# Mutations in a minibinder against immunity protein 53

The target is immunity protein 53 of a polymorphic toxin system from the Chryseobacterium group.

Target sequence: MKLDIDIQNVIEFIIYSLPEDSILKCNLENISPGKWHSKAYYQFVDSTHANTPGSKWIFKENIILEHPKLGTLVLDILEKDQLGGIEFYELL

Starting binder sequence: MNRRTLIERISPEQVQEVADWAEENEFEEVGVPDGKFYSAEREPAPPGQTMTLEVRDGLLTLTAESSEPISRETLEAQLRLARLLRQ

Predicted structure:
Amino acid sequence: MKLDIDIQNVIEFIIYSLPEDSILKCNLENISPGKWHSKAYYQFVDSTHANTPGSKWIFKENIILEHPKLGTLVLDILEKDQLGGIEFYELL
Amino acid sequence: MNRRTLIERISPEQVQEVADWAEENEFEEVGVPDGKFYSAEREPAPPGQTMTLEVRDGLLTLTAESSEPISRETLEAQLRLARLLRQ
């Protein structure tokens, strides 16, 4: 359970799991690399001053997926259907 | 409004498992012309909270919507369905 999670593989799983007409799916195909915020959270978008005017982090909703090996993924979806980060529920 | 959606790809065989689960969990069927669609009011549910289950084209969605932050209990309910389908 160390930090040997292949994020690119996780992104490919998310893309596969989403509806064909998902805007999030399109946004994921060229997503820039993020970084681990904690042992259980991989973050793509700076959350400084979250949910305030001018922030890149304006929360929209969660999507929950079940990964066959990693378990529950909780996705933080931001305005304009951007992936803000991935919570690995089993590692909390 | 706070929204959290479980999304799962399911097989045609699993469609009946979802329907059975919905009935056991007191979901009320609200028909659509070309799919199965269920919505629930659960007693004693807080005002402004709903759960909507949809099965369409091999894709299951179970959406919780609430005017309040969505509880851990609601997340665990969504996960119970996902785990049932993976048996």

Every structure and binding outcome described here comes from computation, not from experiment.

## 1. L75F

Binder L75, in helix 2, rests against target I64 and Y89. The mutant is predicted to bind better and becomes the reference. F75 keeps both contacts and reaches target V74, while binder Q78 now meets I64. The larger ring probably fills this hydrophobic patch more completely.

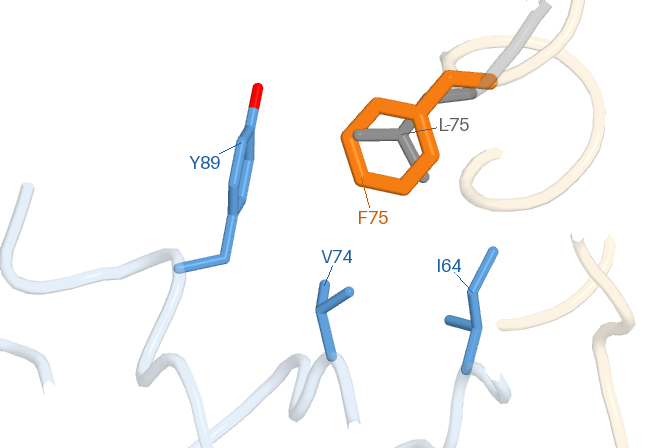
L75F beside target I64, V74 and Y89, with the old side chain gray, the new one orange and target residues blue. Each close-up shows one of several predicted models, with close polar atoms joined by dashes; the discussion ignores those that don't recur across predictions.

## 2. R3F/T5Q

In binder strand 1, R3 forms a salt bridge with target E61 and a backbone hydrogen bond with N62, while T5 pairs with the backbone of target N62 and I64. The mutant ranks far lower and cannot be placed reliably on the target. Losing the salt bridge is a plausible cause, though T5Q may contribute.

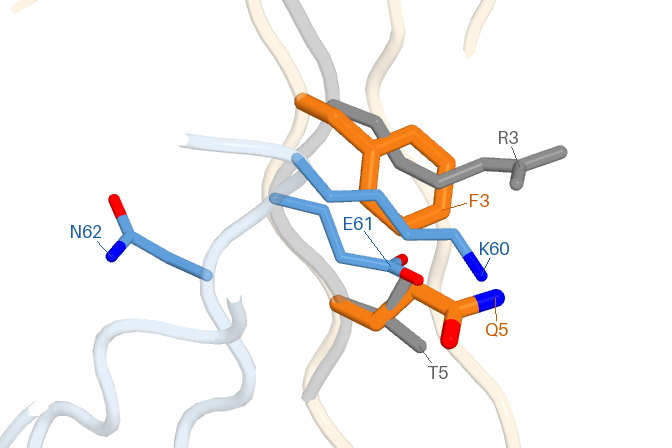
R3F/T5Q overlaid on the earlier pose, near target K60, E61 and N62.

## 3. F75Y

Binder F75 covers target I64, V74 and Y89. Adding a hydroxyl has a negative predicted effect. Y75 loses V74, binder Q78 leaves I64, and a salt bridge from binder R83 to target E90 disappears. The patch seems to disfavor a polar ring tip.

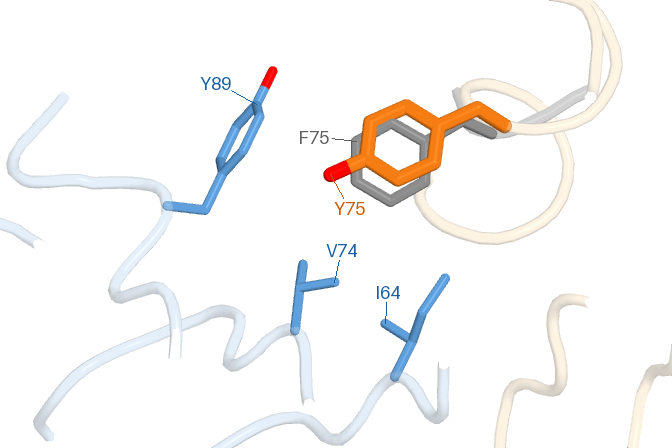
F75Y with target I64, V74 and Y89.

## 4. T5A/R9N/F75Y

Binder T5 pairs with the target strand, F75 occupies the hydrophobic patch, and R9, in strand 1, hydrogen-bonds to the backbone of target Y16 and L18. By the model, this mutant is far less likely to bind, and no dependable pose emerges. F75Y alone costs less, suggesting further harm from the strand mutations, perhaps because asparagine lacks arginine's reach.

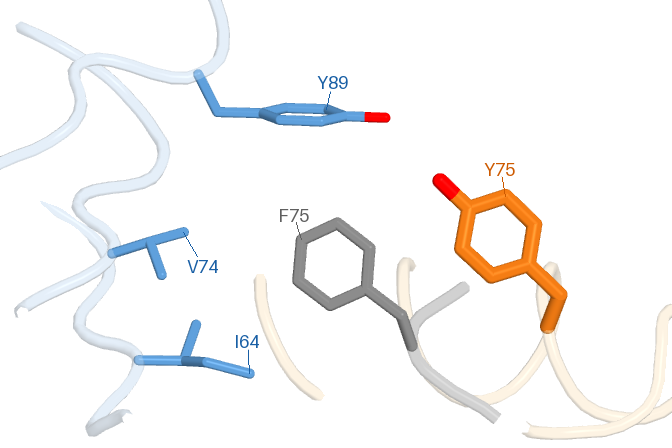
F75Y superimposed on the earlier pose, with target I64, V74 and Y89.

## 5. T52V

Binder T52, in strand 3, has no stable contact with the target. The mutant ranks about level with the reference and is not retained. Valine makes no lasting contact either, which fits the neutral result.

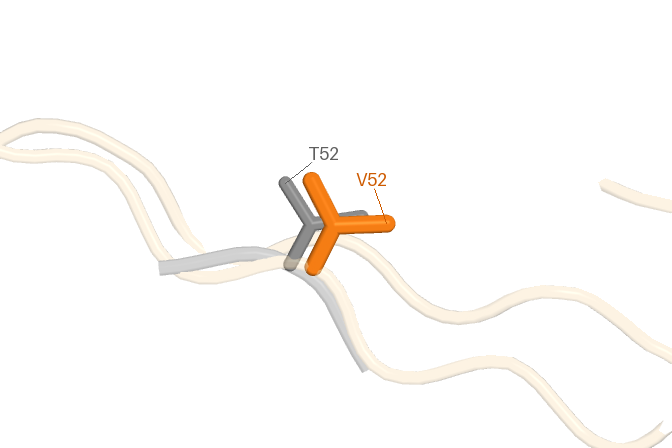
T52V, with no target residue near enough to draw.

## 6. L6M/F75Q/R86N

Binder L6, in strand 1, touches target I64, F75 sits on the hydrophobic patch, and loop residue R86 grazes target E66. The mutant is predicted to bind worse. M6 keeps I64 and N86 lies against E66, but Q75 disengages and binder Q78 loses I64. Replacing the ring with a polar amide is the likeliest cause, although it is not isolated.

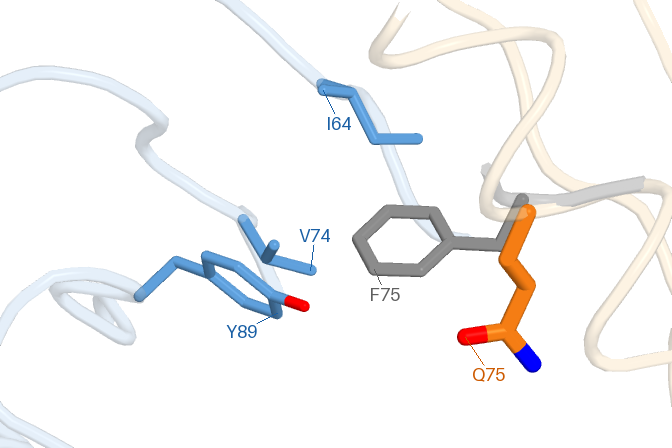
F75Q with target I64, V74 and Y89.

## 7. I7V

Binder I7, in strand 1, contacts target I63 and pairs with the backbone of I64. The predicted effect is neutral, so isoleucine stays. V7 preserves both interactions and adds target L65, suggesting that either β-branched side chain suits this strand position.

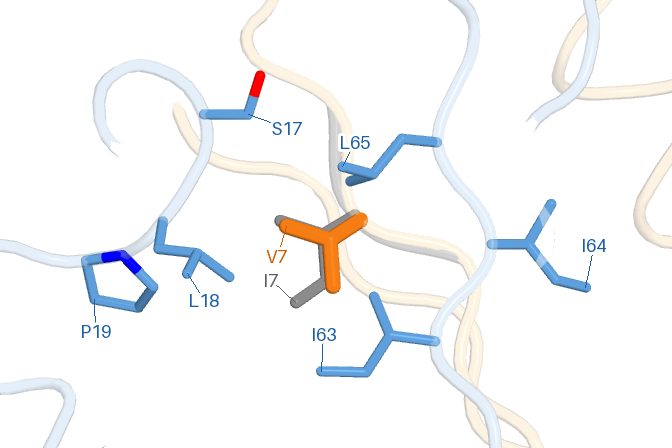
I7V among target S17, L18, P19, I63, I64 and L65.

## 8. R4L/W21F

Binder R4, in strand 1, hydrogen-bonds to target N62, whereas W21, in helix 1, makes no persistent target contact. This pair ranks far lower. L4 touches target N62 and I64 without the hydrogen bond. Helix 2 contacts also change: binder E76 and R83 gain polar links to target Y89 and E66, while binder Q78 and L79 lose I64 and Y89. Either the missing bond or disturbed packing within the binder could be responsible.

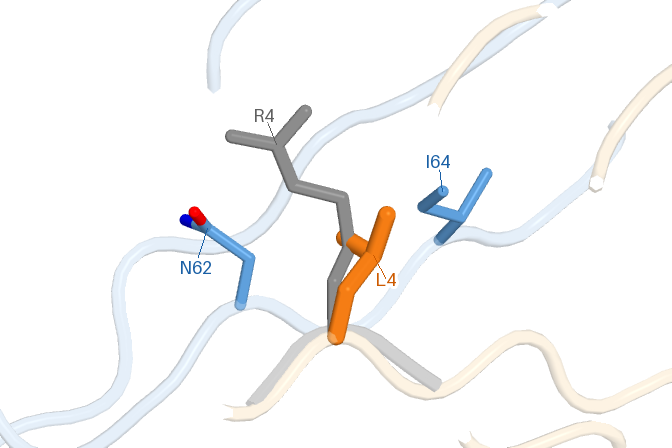
R4L beside target N62 and I64.

## 9. L59R/Q78R/R86K

Binder L59, in strand 4, lies against target P19, while binder Q78 meets I64 and R86 brushes E66. The predicted effect is strongly negative. R59 hydrogen-bonds to the backbone of target Y16, S17 and L18 but approaches the positive K25. K86 contacts E66, R78 disengages, and binder R9 and F75 lose their hold on target L18 and V74, respectively. R59 may compete with R9 for the same backbone, so new hydrogen bonds need not be a net gain.

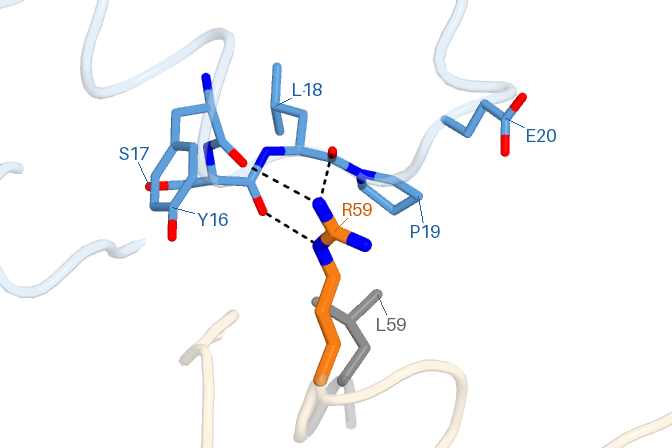
L59R with target Y16, S17, L18, P19 and E20.

## 10. R4S/P47G

Binder R4 hydrogen-bonds to target N62, and P47 lies in a loop without steady target contact. The mutant ranks higher, and both mutations enter the reference. S4 only skims target N62 and I64, and G47 gains no partner, so the contacts do not explain the improvement.

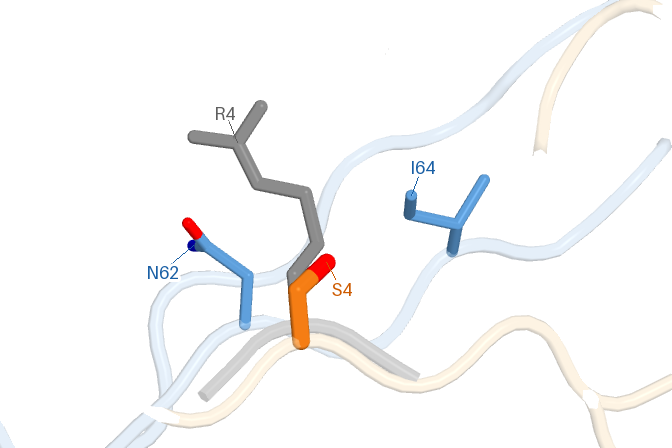
R4S beside target N62 and I64.

## 11. S4L/F75L

Binder S4 lightly touches target N62 and I64, while F75 spans the hydrophobic patch. The model finds this mutant much less likely to bind and gives it no trustworthy pose. Reverting to L75 presumably gives up the ring's advantage. Since the starting design docks with L75, however, leucine at position 4 is again suspect.

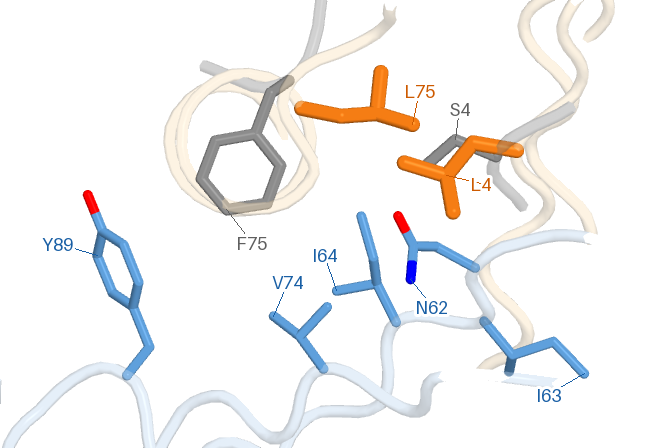
S4L/F75L overlaid on the earlier pose, with target N62, I63, I64, V74 and Y89.

## 12. S4R/E8L/A82G

Binder S4 skims target N62 and I64. Target E66 is grazed by binder E8, in strand 1, and contacted by A82, in helix 2. The mutant is predicted to bind better and replaces the reference. R4 regains its hydrogen bond to N62, L8 settles against E66, and G82 hardly reaches it. Removing a negative charge beside E66 may help, but no mutation can be credited separately.

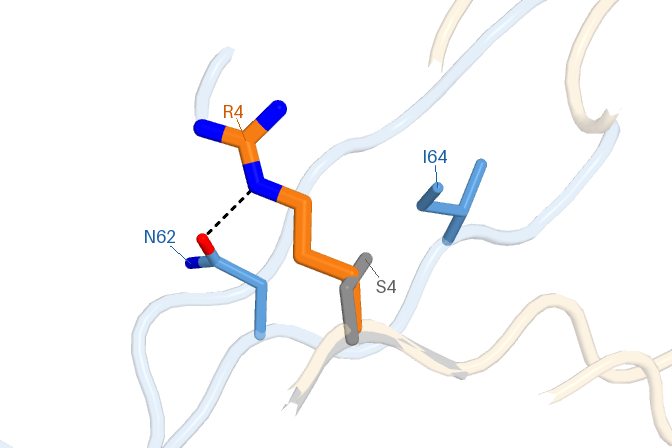
S4R with target N62 and I64.

## 13. R3Y/Q78L/G82N

Binder R3 forms its salt bridge with target E61, close to target K60, while binder Q78 touches I64 and G82 brushes E66. The mutant ranks far lower, with its placement unresolved. As with R3F, an aromatic residue removes the charge that complements E61, a likely cost, although the helix mutations may also matter.

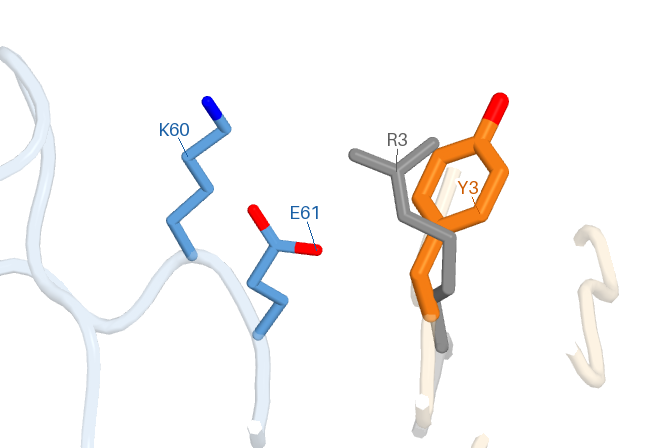
R3Y near target K60 and E61.

## 14. R9E/F75A/L79K

Binder R9 bonds to the backbone of target Y16 and L18. In helix 2, F75 fills the patch and L79 contacts target T72 and Y89. Predicted binding is much worse. E9 hydrogen-bonds to Y16 and K79 to Y89, but the links to L18 and T72 vanish and A75 has no stable partner. The new polar bonds apparently cannot replace the lost hydrophobic packing and arginine's donors.

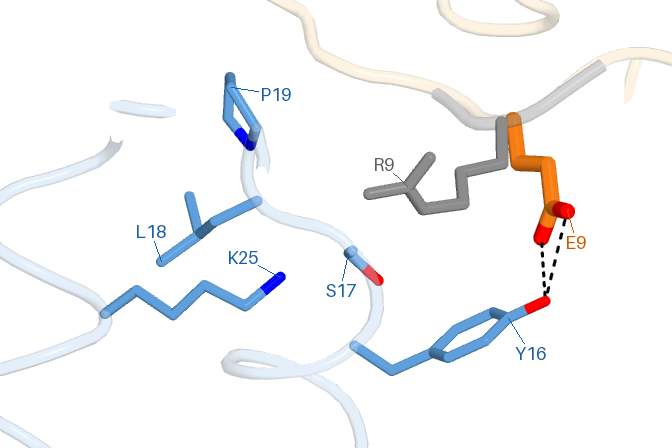
R9E with target Y16, S17, L18, P19 and K25.

## 15. R86S

In the reference, binder R86 lies against target E66 and P68 and forms a salt bridge with E66. Predicted binding is essentially unchanged, and arginine is kept. S86 scarcely reaches E66, so this salt bridge near the chain's end seems to add little, perhaps because it is exposed to solvent.

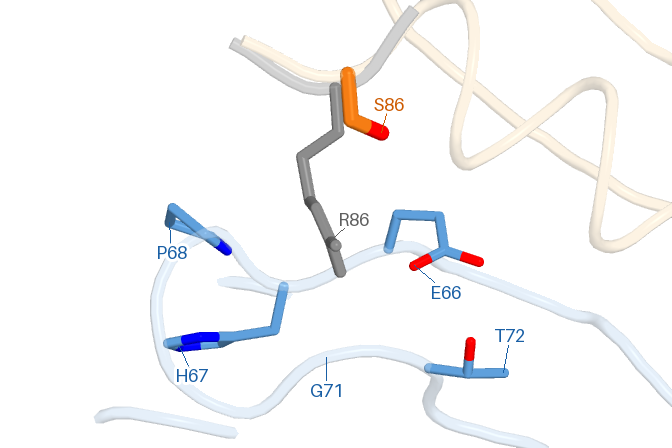
R86S near target E66, H67, P68, G71 and T72.

## 16. L79T/G82Y

Binder L79 contacts target T72 and Y89, while G82 just reaches target E66. The predicted effect is strongly negative. T79 only grazes E66 and T72, Y82 rests on E66, and binder F75 gains T72. Binder Q78 loses I64, and R83 and R86 lose their salt bridges. Shrinking one side chain while enlarging another a turn away may change how helix 2 sits.

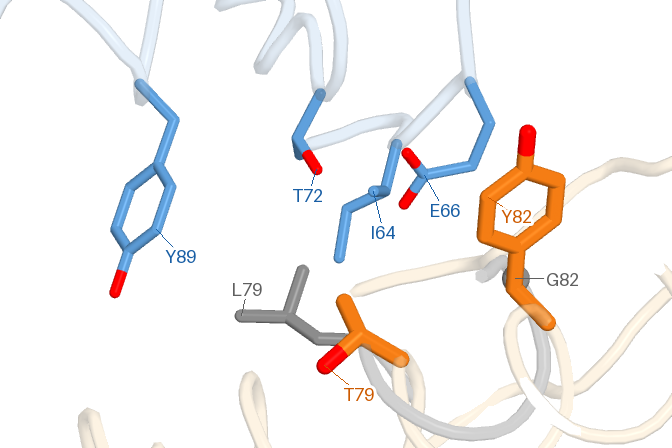
L79T/G82Y with target I64, E66, T72 and Y89.

## The final design and the target's preferences

The best design is mutant 12, which carries E8L/P47G/L75F/A82G relative to the start. It ranks far higher than the starting binder, and its interface is predicted with confidence.

Final binder sequence: MNRRTLILRISPEQVQEVADWAEENEFEEVGVPDGKFYSAEREPAPGGQTMTLEVRDGLLTLTAESSEPISRETFEAQLRLGRLLRQ

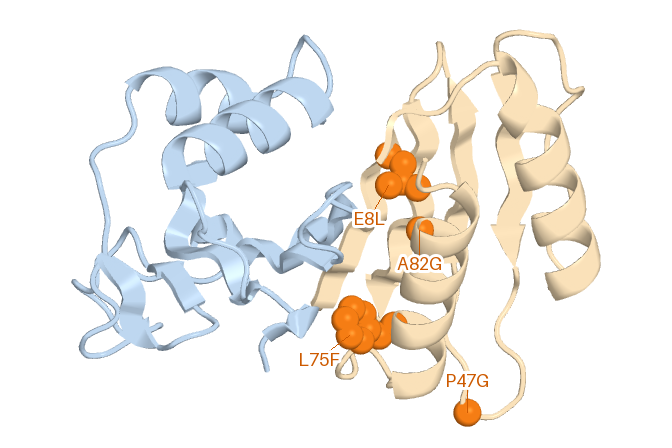
The final complex, with the target pale blue, the binder pale orange and side chains that differ from the start as orange spheres.

The predictions favor a binder whose first strand pairs with target N62 and I64 through the backbone of positions 3, 5 and 7, with isoleucine or valine at 7. They favor arginine at 3 for target E61 and at 9 for the backbone of Y16 and L18, though both inferences rest on combined mutations. Position 4 accommodates arginine or serine.

The clearest preference is for phenylalanine at binder position 75, over target I64, V74 and Y89, where it outranks leucine and tyrosine in direct comparisons. The best design also places leucines at 6, 8, 59 and 79, against target I64, E66, P19 and the T72–Y89 pair, respectively. Binder Q78 adds packing on I64, and R83 pairs with target E90. Positions 52 and 86 appear tolerant.

The predictions argue against small or polar residues at 75. Less certainly, because these mutations never occur alone, they disfavor aromatics at 3, leucine at 4, arginine at 59, polar residues at 79 and side chains larger than alanine at 82.